# Lecture notes: a minibinder for a Tat pathway signal sequence domain protein

Amid the leucines and valines of this binding site stands an arginine, a positive charge in largely greasy surroundings. A binder must satisfy that charge and cover the hydrophobic surface around it. The target is the Tat pathway signal sequence domain protein from Rhodobacterales, and the binder is a minibinder of 64 residues.

Target sequence: MRAPRLRLACLATALGFGTLAGQALAQEAEEPASTALFVELNTLSPLEGGCRLTFMATNALGTDVEQLVLETVLMTTEGKVDRLTLFDLRELPANRPRVRQFDVSGLACDALGRVLINGIDTCTGEGLDREACSDRLDLSTRAGVEVIG

Starting design: MSKIIEIDGYLVKLTTLDFEGKTYVFAQAKRKDSKVPFKFNPSYVGSNEEDAIELVKEKYIYRN

Predicted starting complex, target first:
Amino acid sequence: MRAPRLRLACLATALGFGTLAGQALAQEAEEPASTALFVELNTLSPLEGGCRLTFMATNALGTDVEQLVLETVLMTTEGKVDRLTLFDLRELPANRPRVRQFDVSGLACDALGRVLINGIDTCTGEGLDREACSDRLDLSTRAGVEVIG
Amino acid sequence: MSKIIEIDGYLVKLTTLDFEGKTYVFAQAKRKDSKVPFKFNPSYVGSNEEDAIELVKEKYIYRN
């Protein structure tokens, strides 16, 4: 009844594909484990005299972030550098999405061309520092304004 | 790249950005004895350190 495992002997050259399992595992890992700080510019909402930027932040690092502060440069649709400002995303508990909003005065939403995350000002938590967080920062947008960094 | 200098009782944080072949320098100032973080103060952008320093002096430190 163990005879079906003798097809296994037919798999003796399983190197090409004993690698099957190994390479299948590698292929299963084609989507890498998400160990990242996901920061998405979700929405721009016009304000009188400015623009509200709504971010969705998802901490997938496997440990709580006690504070995340991004050093950000705002650029106009005309390509002019407008300002450097800090966005304090505050605490980001592991695997719990958070919405963080920032009001930018003196810049209309339709004048905002790009958002540059110039670096991380602050990232705290067990085993975290600026470099560790920066290496795992994953930026995106669905607001029609490019987020780069 | 940031550094902090002192001008007449103020701390000035200078941040340099090299982006798409251009250099930008941002200056933010706060009073030396202030506990308020730099992030609550406006930034002034110039094409070099001297330019950004003159802007923050004119618009913030010595404003009236």
């Amino acid at each position: 009844m163990r005879a079906p495992r003798l097809r296994l002997a037919c798999l003796a050259t399983a190197l090409g594909f004993g690698t099957l399992a190994g390479q299948a595992l590698a292929q299963e890992a084609e989507e890498p484990a998400s160990t990242a700080l996901f920061v998405e510019l979700n929405t721009l909402s016009p304000l009188e005299g400015g623009c509200r930027l709504t971010f969705m932040a998802t901490n997938a690092l496997g440990t709580d972030v006690e504070q995340l502060v991004l050093e950000t440069v705002l650029m106009t649709t005309e390509g002019k550098v407008d300002r450097l400002t800090l966005f304090d995303l505050r605490e980001l508990p592991a695997n719990r999405p958070r919405v963080r909003q920032f009001d930018v005065s003196g810049l209309a939403c339709d004048a905002l061309g790009r958002v540059l995350i110039n670096g991380i000002d602050t990232c705290t938590g067990e085993g975290l520092d600026r470099e560790a967080c920066s290496d795992r920062l994953d930026l995106s947008t669905r607001a029609g304004v490019e987020v780069i960094g | 790249m940031s550094k902090i200098i002192e001008i007449d009782g103020y701390l000035v944080k200078l941040t340099t950005l090299d982006f798409e072949g251009k250099t930008y320098v941002f200056a933010q100032a706060k009073r030396k004895d202030s506990k308020v973080p730099f992030k609550f103060n406006p930034s002034y952008v110039g094409s070099n350190e001297e330019d950004a320093i003159e802007l923050v002096k004119e618009k913030y430190i010595y404003r009236n």

The arginine is the target's R114. In the starting model, the binder's E20 formed a salt bridge with it, while F19 packed against R114, M75, L116 and I148. Binder L17 covered V73 and L116, T15 touched L84, and F26 lay against V73, V81, R83 and L84. Y24 met V81. Nearer the edge, K13 paired with D121, K39 paired with D88 and touched L86, and S43 hydrogen-bonded to the backbone of L84. Structures and outcomes alike are computed, not measured: each change in binding reflects how a structure prediction model rated that variant's interface.

The starting design was the first reference. Each mutant was compared with the reference of the moment, and replaced it only if it was predicted to be better.

1. The first mutant carried E20S/F26S/K39Y/S43K. These substitutions replaced the R114 salt bridge, the broad F26 contact, the K39 contacts with L86 and D88, and the S43 hydrogen bond to L84. The mutant was computed to be strongly unfavorable, and the reference stayed. The model did not place it reliably, so no new contacts can be read. One likely factor is that serine at 20 has no charge to offer R114, though the four changes cannot be separated.

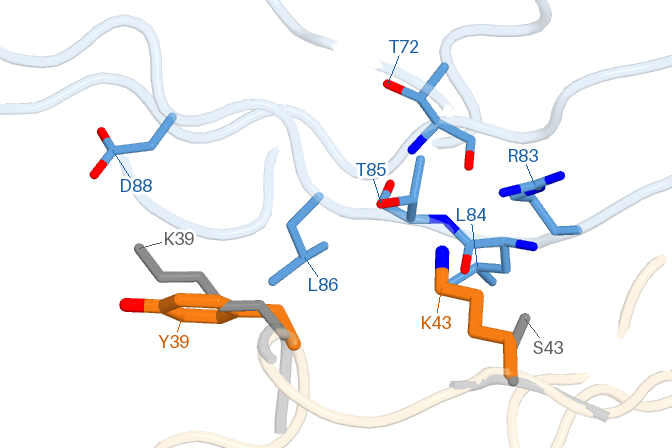
Close-up of K39Y and S43K laid onto the earlier design's pose, with old side chains gray, new ones orange, and target residues T72, R83, L84, T85, L86 and D88 blue. These views use one predicted model apiece and draw its polar contacts as dashes; the description keeps to bonds found in a majority of the models.

2. The next mutant was T15N/E20D/Y24I/F26P. In the reference, T15 touched L84, E20 paired with R114, Y24 packed on V81, and F26 covered V73, V81, R83 and L84. In silico it underperformed by a wide margin and was set aside. Its pose was too uncertain to show what the new residues did. P26 may have contributed, being smaller than phenylalanine and poorly suited to a strand.

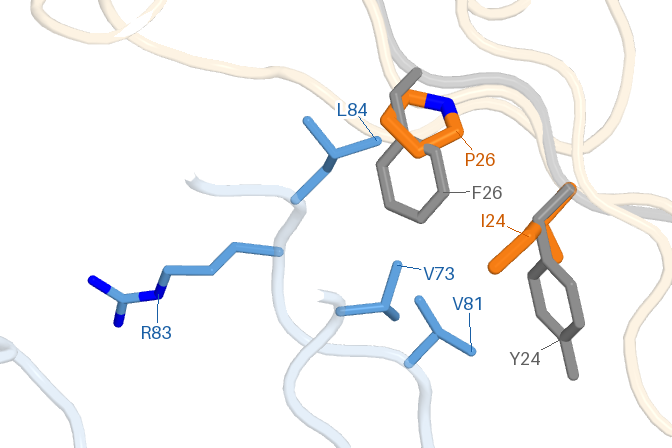
Close-up of F26P and Y24I laid onto the earlier design's pose, with target residues V73, V81, R83 and L84.

3. F19W/Y24V/F26I/V45F changed three hydrophobic contacts at once: F19 with M75, R114, L116 and I148, Y24 with V81, and F26 with its four-residue patch. V45 only grazed V81 and D82. The combination was predicted to be very harmful, leaving the reference in place. No dependable contacts emerged. Since V24 and I26 are still hydrophobic, the loss of aromatic rings may have mattered, but W19 and F45 changed alongside them.

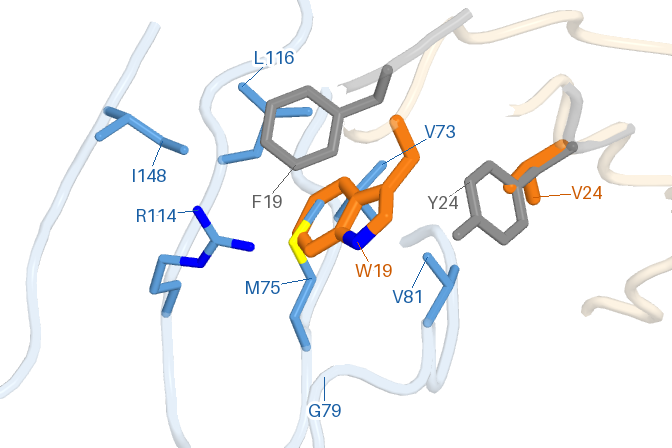
Close-up of F19W and Y24V laid onto the earlier design's pose, with target residues V73, M75, G79, V81, R114, L116 and I148.

4. K13R/Y24L altered the residue paired with D121 and the one packed on V81. The mutant was computed to be unfavorable, by a clear but not extreme margin, and was not carried forward. The model gave no trustworthy placement for either new side chain. Arginine keeps lysine's positive charge, whereas leucine gives up tyrosine's ring, so Y24L is the likelier culprit; this pair alone cannot prove it.

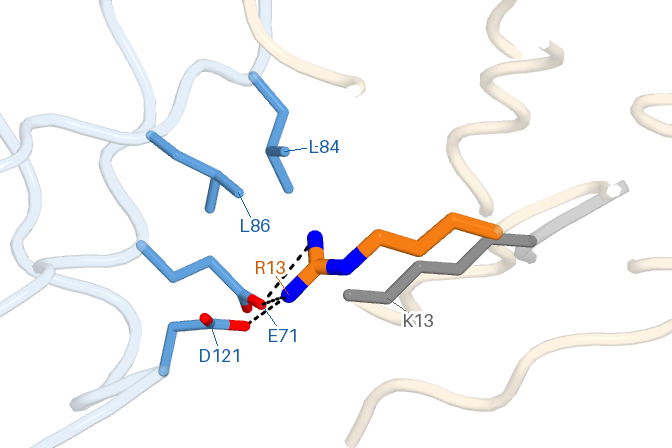
Close-up of K13R, with target residues E71, L84, L86 and D121.

5. L17F/F19M/E20Q/Y24K touched the center of the site. L17 had covered V73 and L116, F19 the surface around R114, E20 the arginine's charge, and Y24 the side of V81. The mutant underperformed heavily in silico, so the reference stood. Its interface could not be resolved with confidence. Glutamine is uncharged and cannot replace the salt bridge to R114, which is one plausible cause among four.

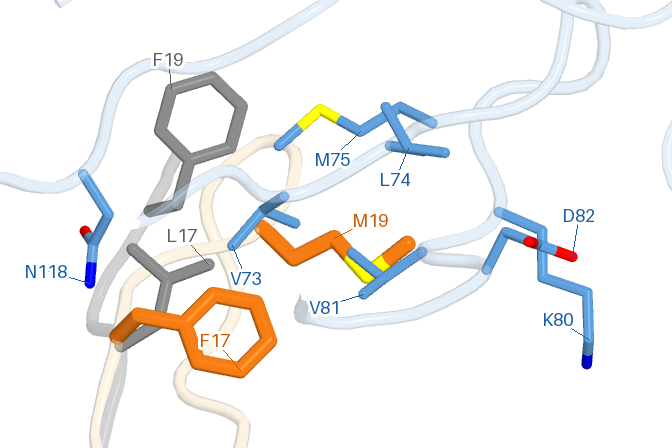
Close-up of F19M and L17F laid onto the earlier design's pose, with target residues V73, L74, M75, K80, V81, D82 and N118.

6. T15M/F26V exchanged the threonine that touched L84 and the phenylalanine that covered V73, V81, R83 and L84. It was predicted to be very harmful and was dropped. The modelled position was again unreliable. Valine is hydrophobic but much smaller than phenylalanine, so it probably covered less of the patch; the share owed to M15 is unknown.

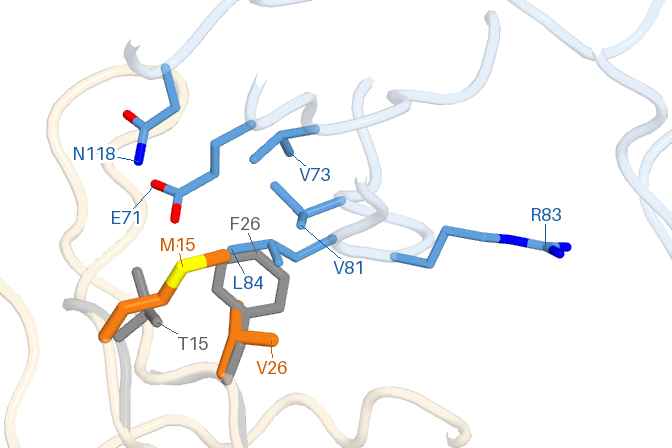
Close-up of F26V and T15M laid onto the earlier design's pose, with target residues E71, V73, V81, R83, L84 and N118.

7. K39T was a single substitution. K39 had touched L86 and formed a salt bridge with D88. The mutant outperformed the reference in silico and became the new reference. T39 still packed on L86, but the salt bridge was gone. The contacts alone do not explain the gain; perhaps a shorter, uncharged residue simply suited this edge better.

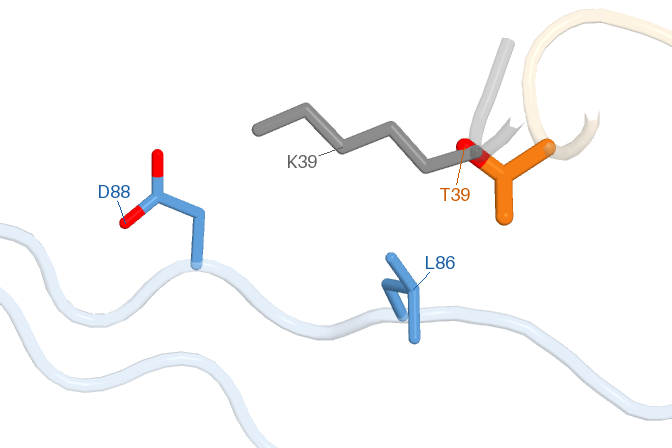
Close-up of K39T, with target residues L86 and D88.

8. Y24D/F26H, built on the K39T reference, replaced the aromatic residue on V81 and the one spanning V73, V81, R83 and L84. It was computed to be strongly unfavorable, and the reference was kept. No confident contacts could be assigned. Aspartate is charged and lacks a ring, a poor match for V81, though H26 may have done equal damage.

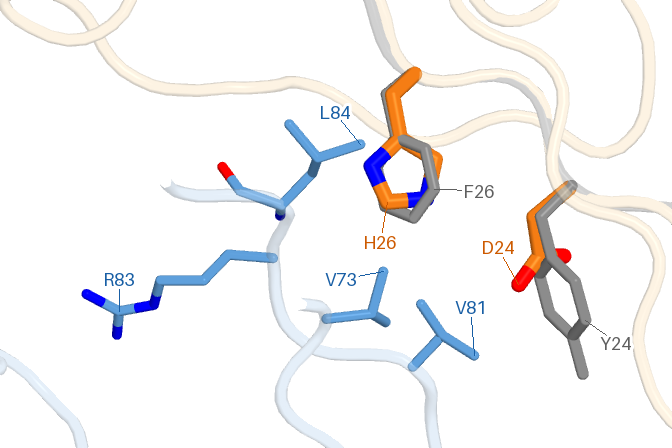
Close-up of F26H and Y24D laid onto the earlier design's pose, with target residues V73, V81, R83 and L84.

9. F26T/Q28V again changed the residue on the V73, V81, R83 and L84 patch, together with Q28, which made only marginal contact with L84. The mutant was predicted to be very harmful and went no further. Its binding pose was left unsettled. Threonine is smaller and more polar than phenylalanine, a reasonable explanation, but V28 was not tested separately.

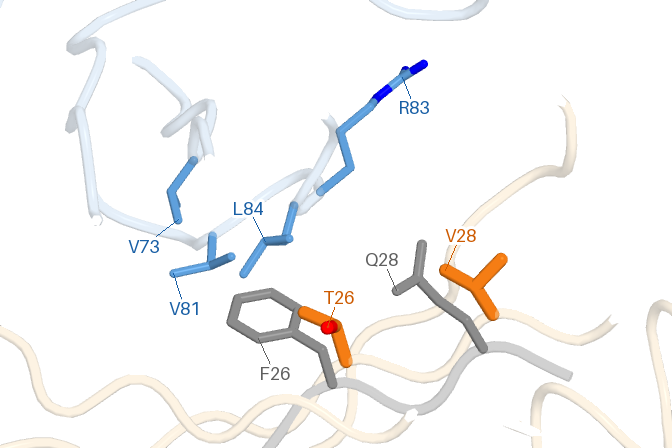
Close-up of F26T and Q28V, with target residues V73, V81, R83 and L84.

10. Q28L/N41V changed that same marginal glutamine and an asparagine with no steady target contact. This mutant outperformed by a wide margin in silico and became the reference. L28 now packed on L84 and L86, N41V still made no steady contact, and the unchanged T39 also reached D88. A hydrophobic side chain beside two leucines probably explains much of the gain, although N41V was not isolated.

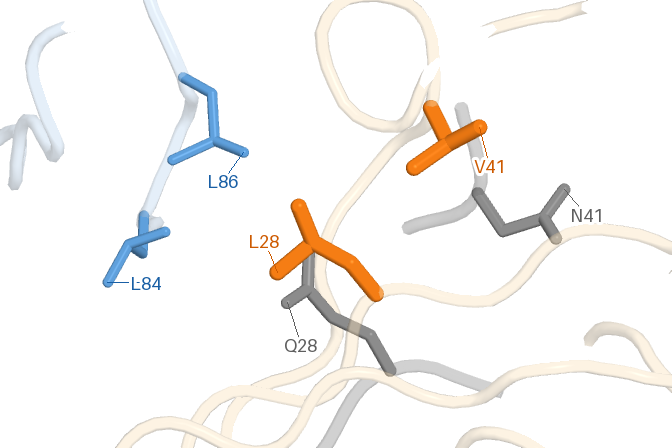
Close-up of Q28L and N41V, with target residues L84 and L86.

11. L17M/E20Q/F26D/T39M was built on this new reference. It replaced the residue on V73 and L116, the partner of R114, the phenylalanine on the V73 to L84 patch, and the threonine touching L86 and D88. It was computed to be strongly unfavorable and was discarded. The model offered no firm contacts. D26 put a charge where a large hydrophobic ring had been, a probable contributor among several.

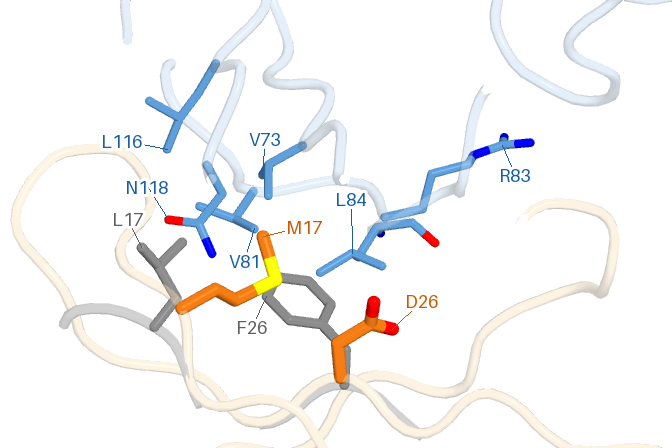
Close-up of F26D and L17M laid onto the earlier design's pose, with target residues V73, V81, R83, L84, L116 and N118.

12. K3R/T39W/S47E/E50D changed only one residue in steady contact with the target: T39, on L86 and D88. The mutant was predicted to be very harmful, and the reference remained. Yet W39 kept both contacts and added V69, while L28 lost its contact with L86. The contact list does not account for so large a drop. Tryptophan's bulk may have been awkward here, but the other three changes are not excluded.

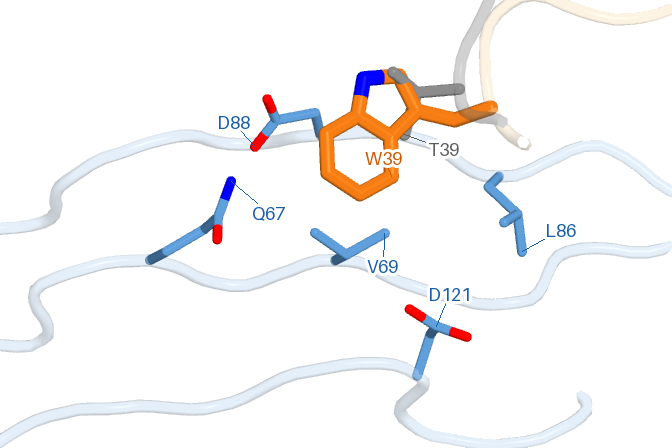
Close-up of T39W, with target residues Q67, V69, L86, D88 and D121.

13. Y24I stood alone, testing the tyrosine that packed on V81. It underperformed plainly in silico, and the reference was retained. I24 still packed on V81, so the contact survived while the prediction worsened. The likeliest reading is that the aromatic ring offers something that a hydrophobic side chain alone does not.

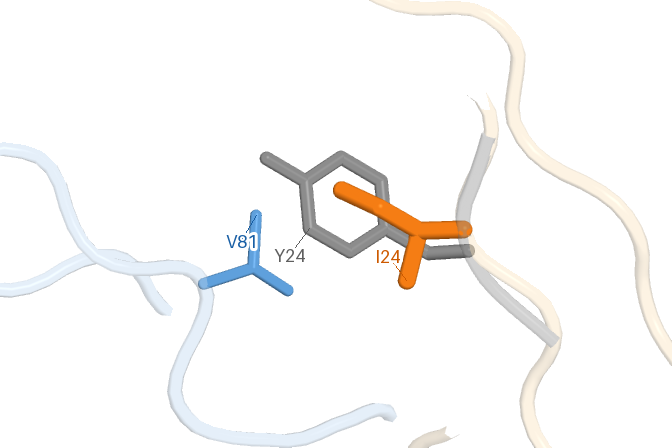
Close-up of Y24I, with target residue V81.

14. S2Y/Y24W/F26Y/S43A replaced S2, which hydrogen-bonded to E71 in the current reference, as well as the aromatic residues at 24 and 26 and the S43 side chain bonded to the L84 backbone. It was computed to be strongly unfavorable and was not adopted. New contacts could not be established. Both aromatic positions stayed aromatic, so ring loss cannot be the cause here; alanine's inability to make the S43 hydrogen bond is one possibility.

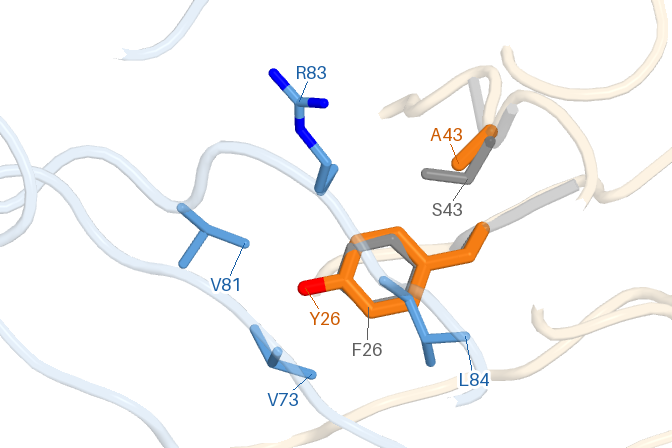
Close-up of F26Y and S43A laid onto the earlier design's pose, with target residues V73, V81, R83 and L84.

15. S2Y/K13T/F19R/T39A replaced the hydrogen bond to E71, K13's salt bridge with D121 and its packing on L86, F19's contacts around R114, and T39's with L86 and D88. The mutant was predicted to be very harmful, so the reference held. Its pose was not credible enough to interpret. R19 would bring a positive charge towards the target's own R114, a likely source of repulsion, though not the only suspect.

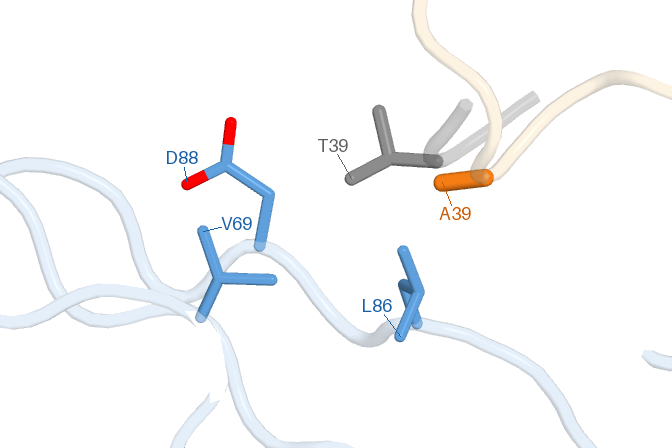
Close-up of T39A laid onto the earlier design's pose, with target residues V69, L86 and D88.

16. F19I/Y24E changed the phenylalanine packed on M75, R114, L116 and I148 and the tyrosine on V81. It underperformed by a wide margin in silico and was rejected. No reliable new contacts were modelled. E24 is charged where the reference had an aromatic ring against a valine, which probably hurt; I19 may also have covered less surface than phenylalanine.

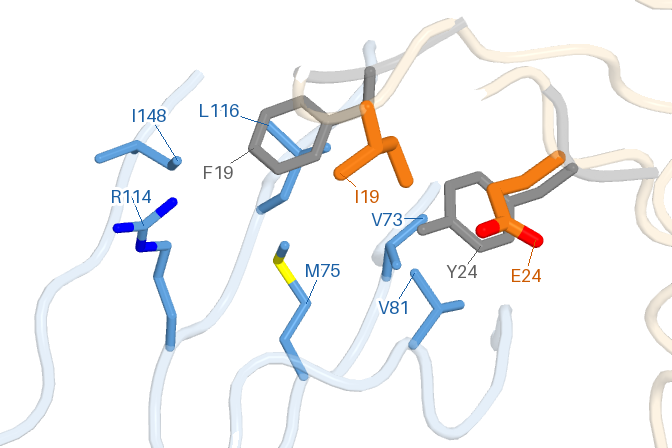
Close-up of F19I and Y24E, with target residues V73, M75, V81, R114, L116 and I148.

17. Y10W/L11I/K13R/R63K changed one interface residue, K13, which paired with D121 and packed on L86. The other three had no steady target contact. The combination was computed to be favorable, by a clear margin, and became the reference. R13 bridged both E71 and D121 and kept L86, while L28 lost its contact with L86. A second acidic partner for the arginine is the likely benefit, but the accompanying changes were not tested apart.

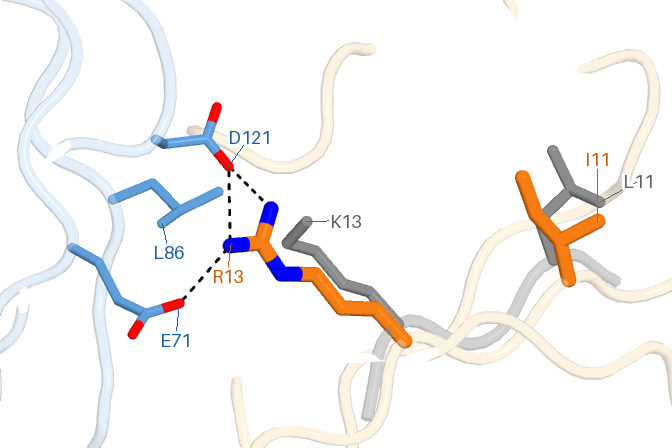
Close-up of K13R and L11I, with target residues E71, L86 and D121.

This last reference is the best design overall, predicted to be far better than the start. It carries Y10W, L11I, K13R, Q28L, K39T, N41V and R63K.

Final design: MSKIIEIDGWIVRLTTLDFEGKTYVFALAKRKDSKVPFTFVPSYVGSNEEDAIELVKEKYIYKN

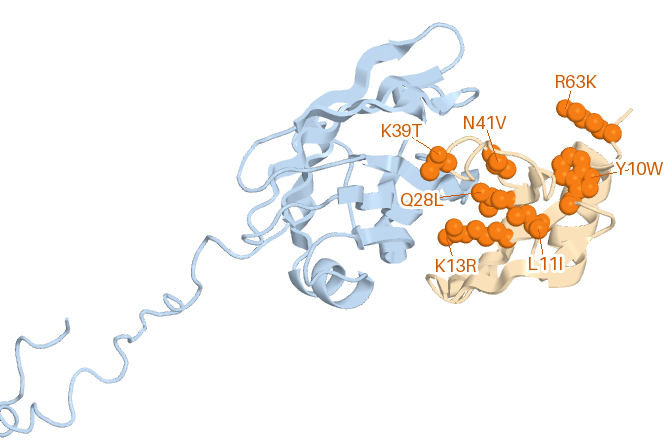
The whole final complex, with the target pale blue, the binder pale orange, and side chains that differ from the start shown as orange spheres.

What does this target want from a binder? The predictions favor an aromatic, hydrophobic core. Binder F26 should cover V73, V81, R83 and L84; polar, charged, smaller and even tyrosine replacements all appeared in losing mutants, though always with other changes. F19 belongs against M75, R114, L116 and I148, and L17 against V73 and L116, with the same caution. Y24 has firmer support: isoleucine alone was harmful despite still touching V81.

Around that core, charge should be matched. Keeping E20 opposite R114 is sensible, since serine, aspartate and glutamine appeared only in losing combinations. At position 13, a positive side chain suits E71 and D121; arginine appeared in both a losing and a winning mutant, so its benefit depends on company or context. Leucine at 28 suits L84, and perhaps L86.

At the edge, threonine at 39 is the best-supported choice, because it improved on lysine alone. Larger tyrosine, methionine and tryptophan, and smaller alanine, came only in losing groups. T15 and S43 are best left alone for now, as no mutant that changed them succeeded. Above all, the predictions advise against placing charge on the hydrophobic patch, removing the partner of R114, or assuming that more contacts mean a better design.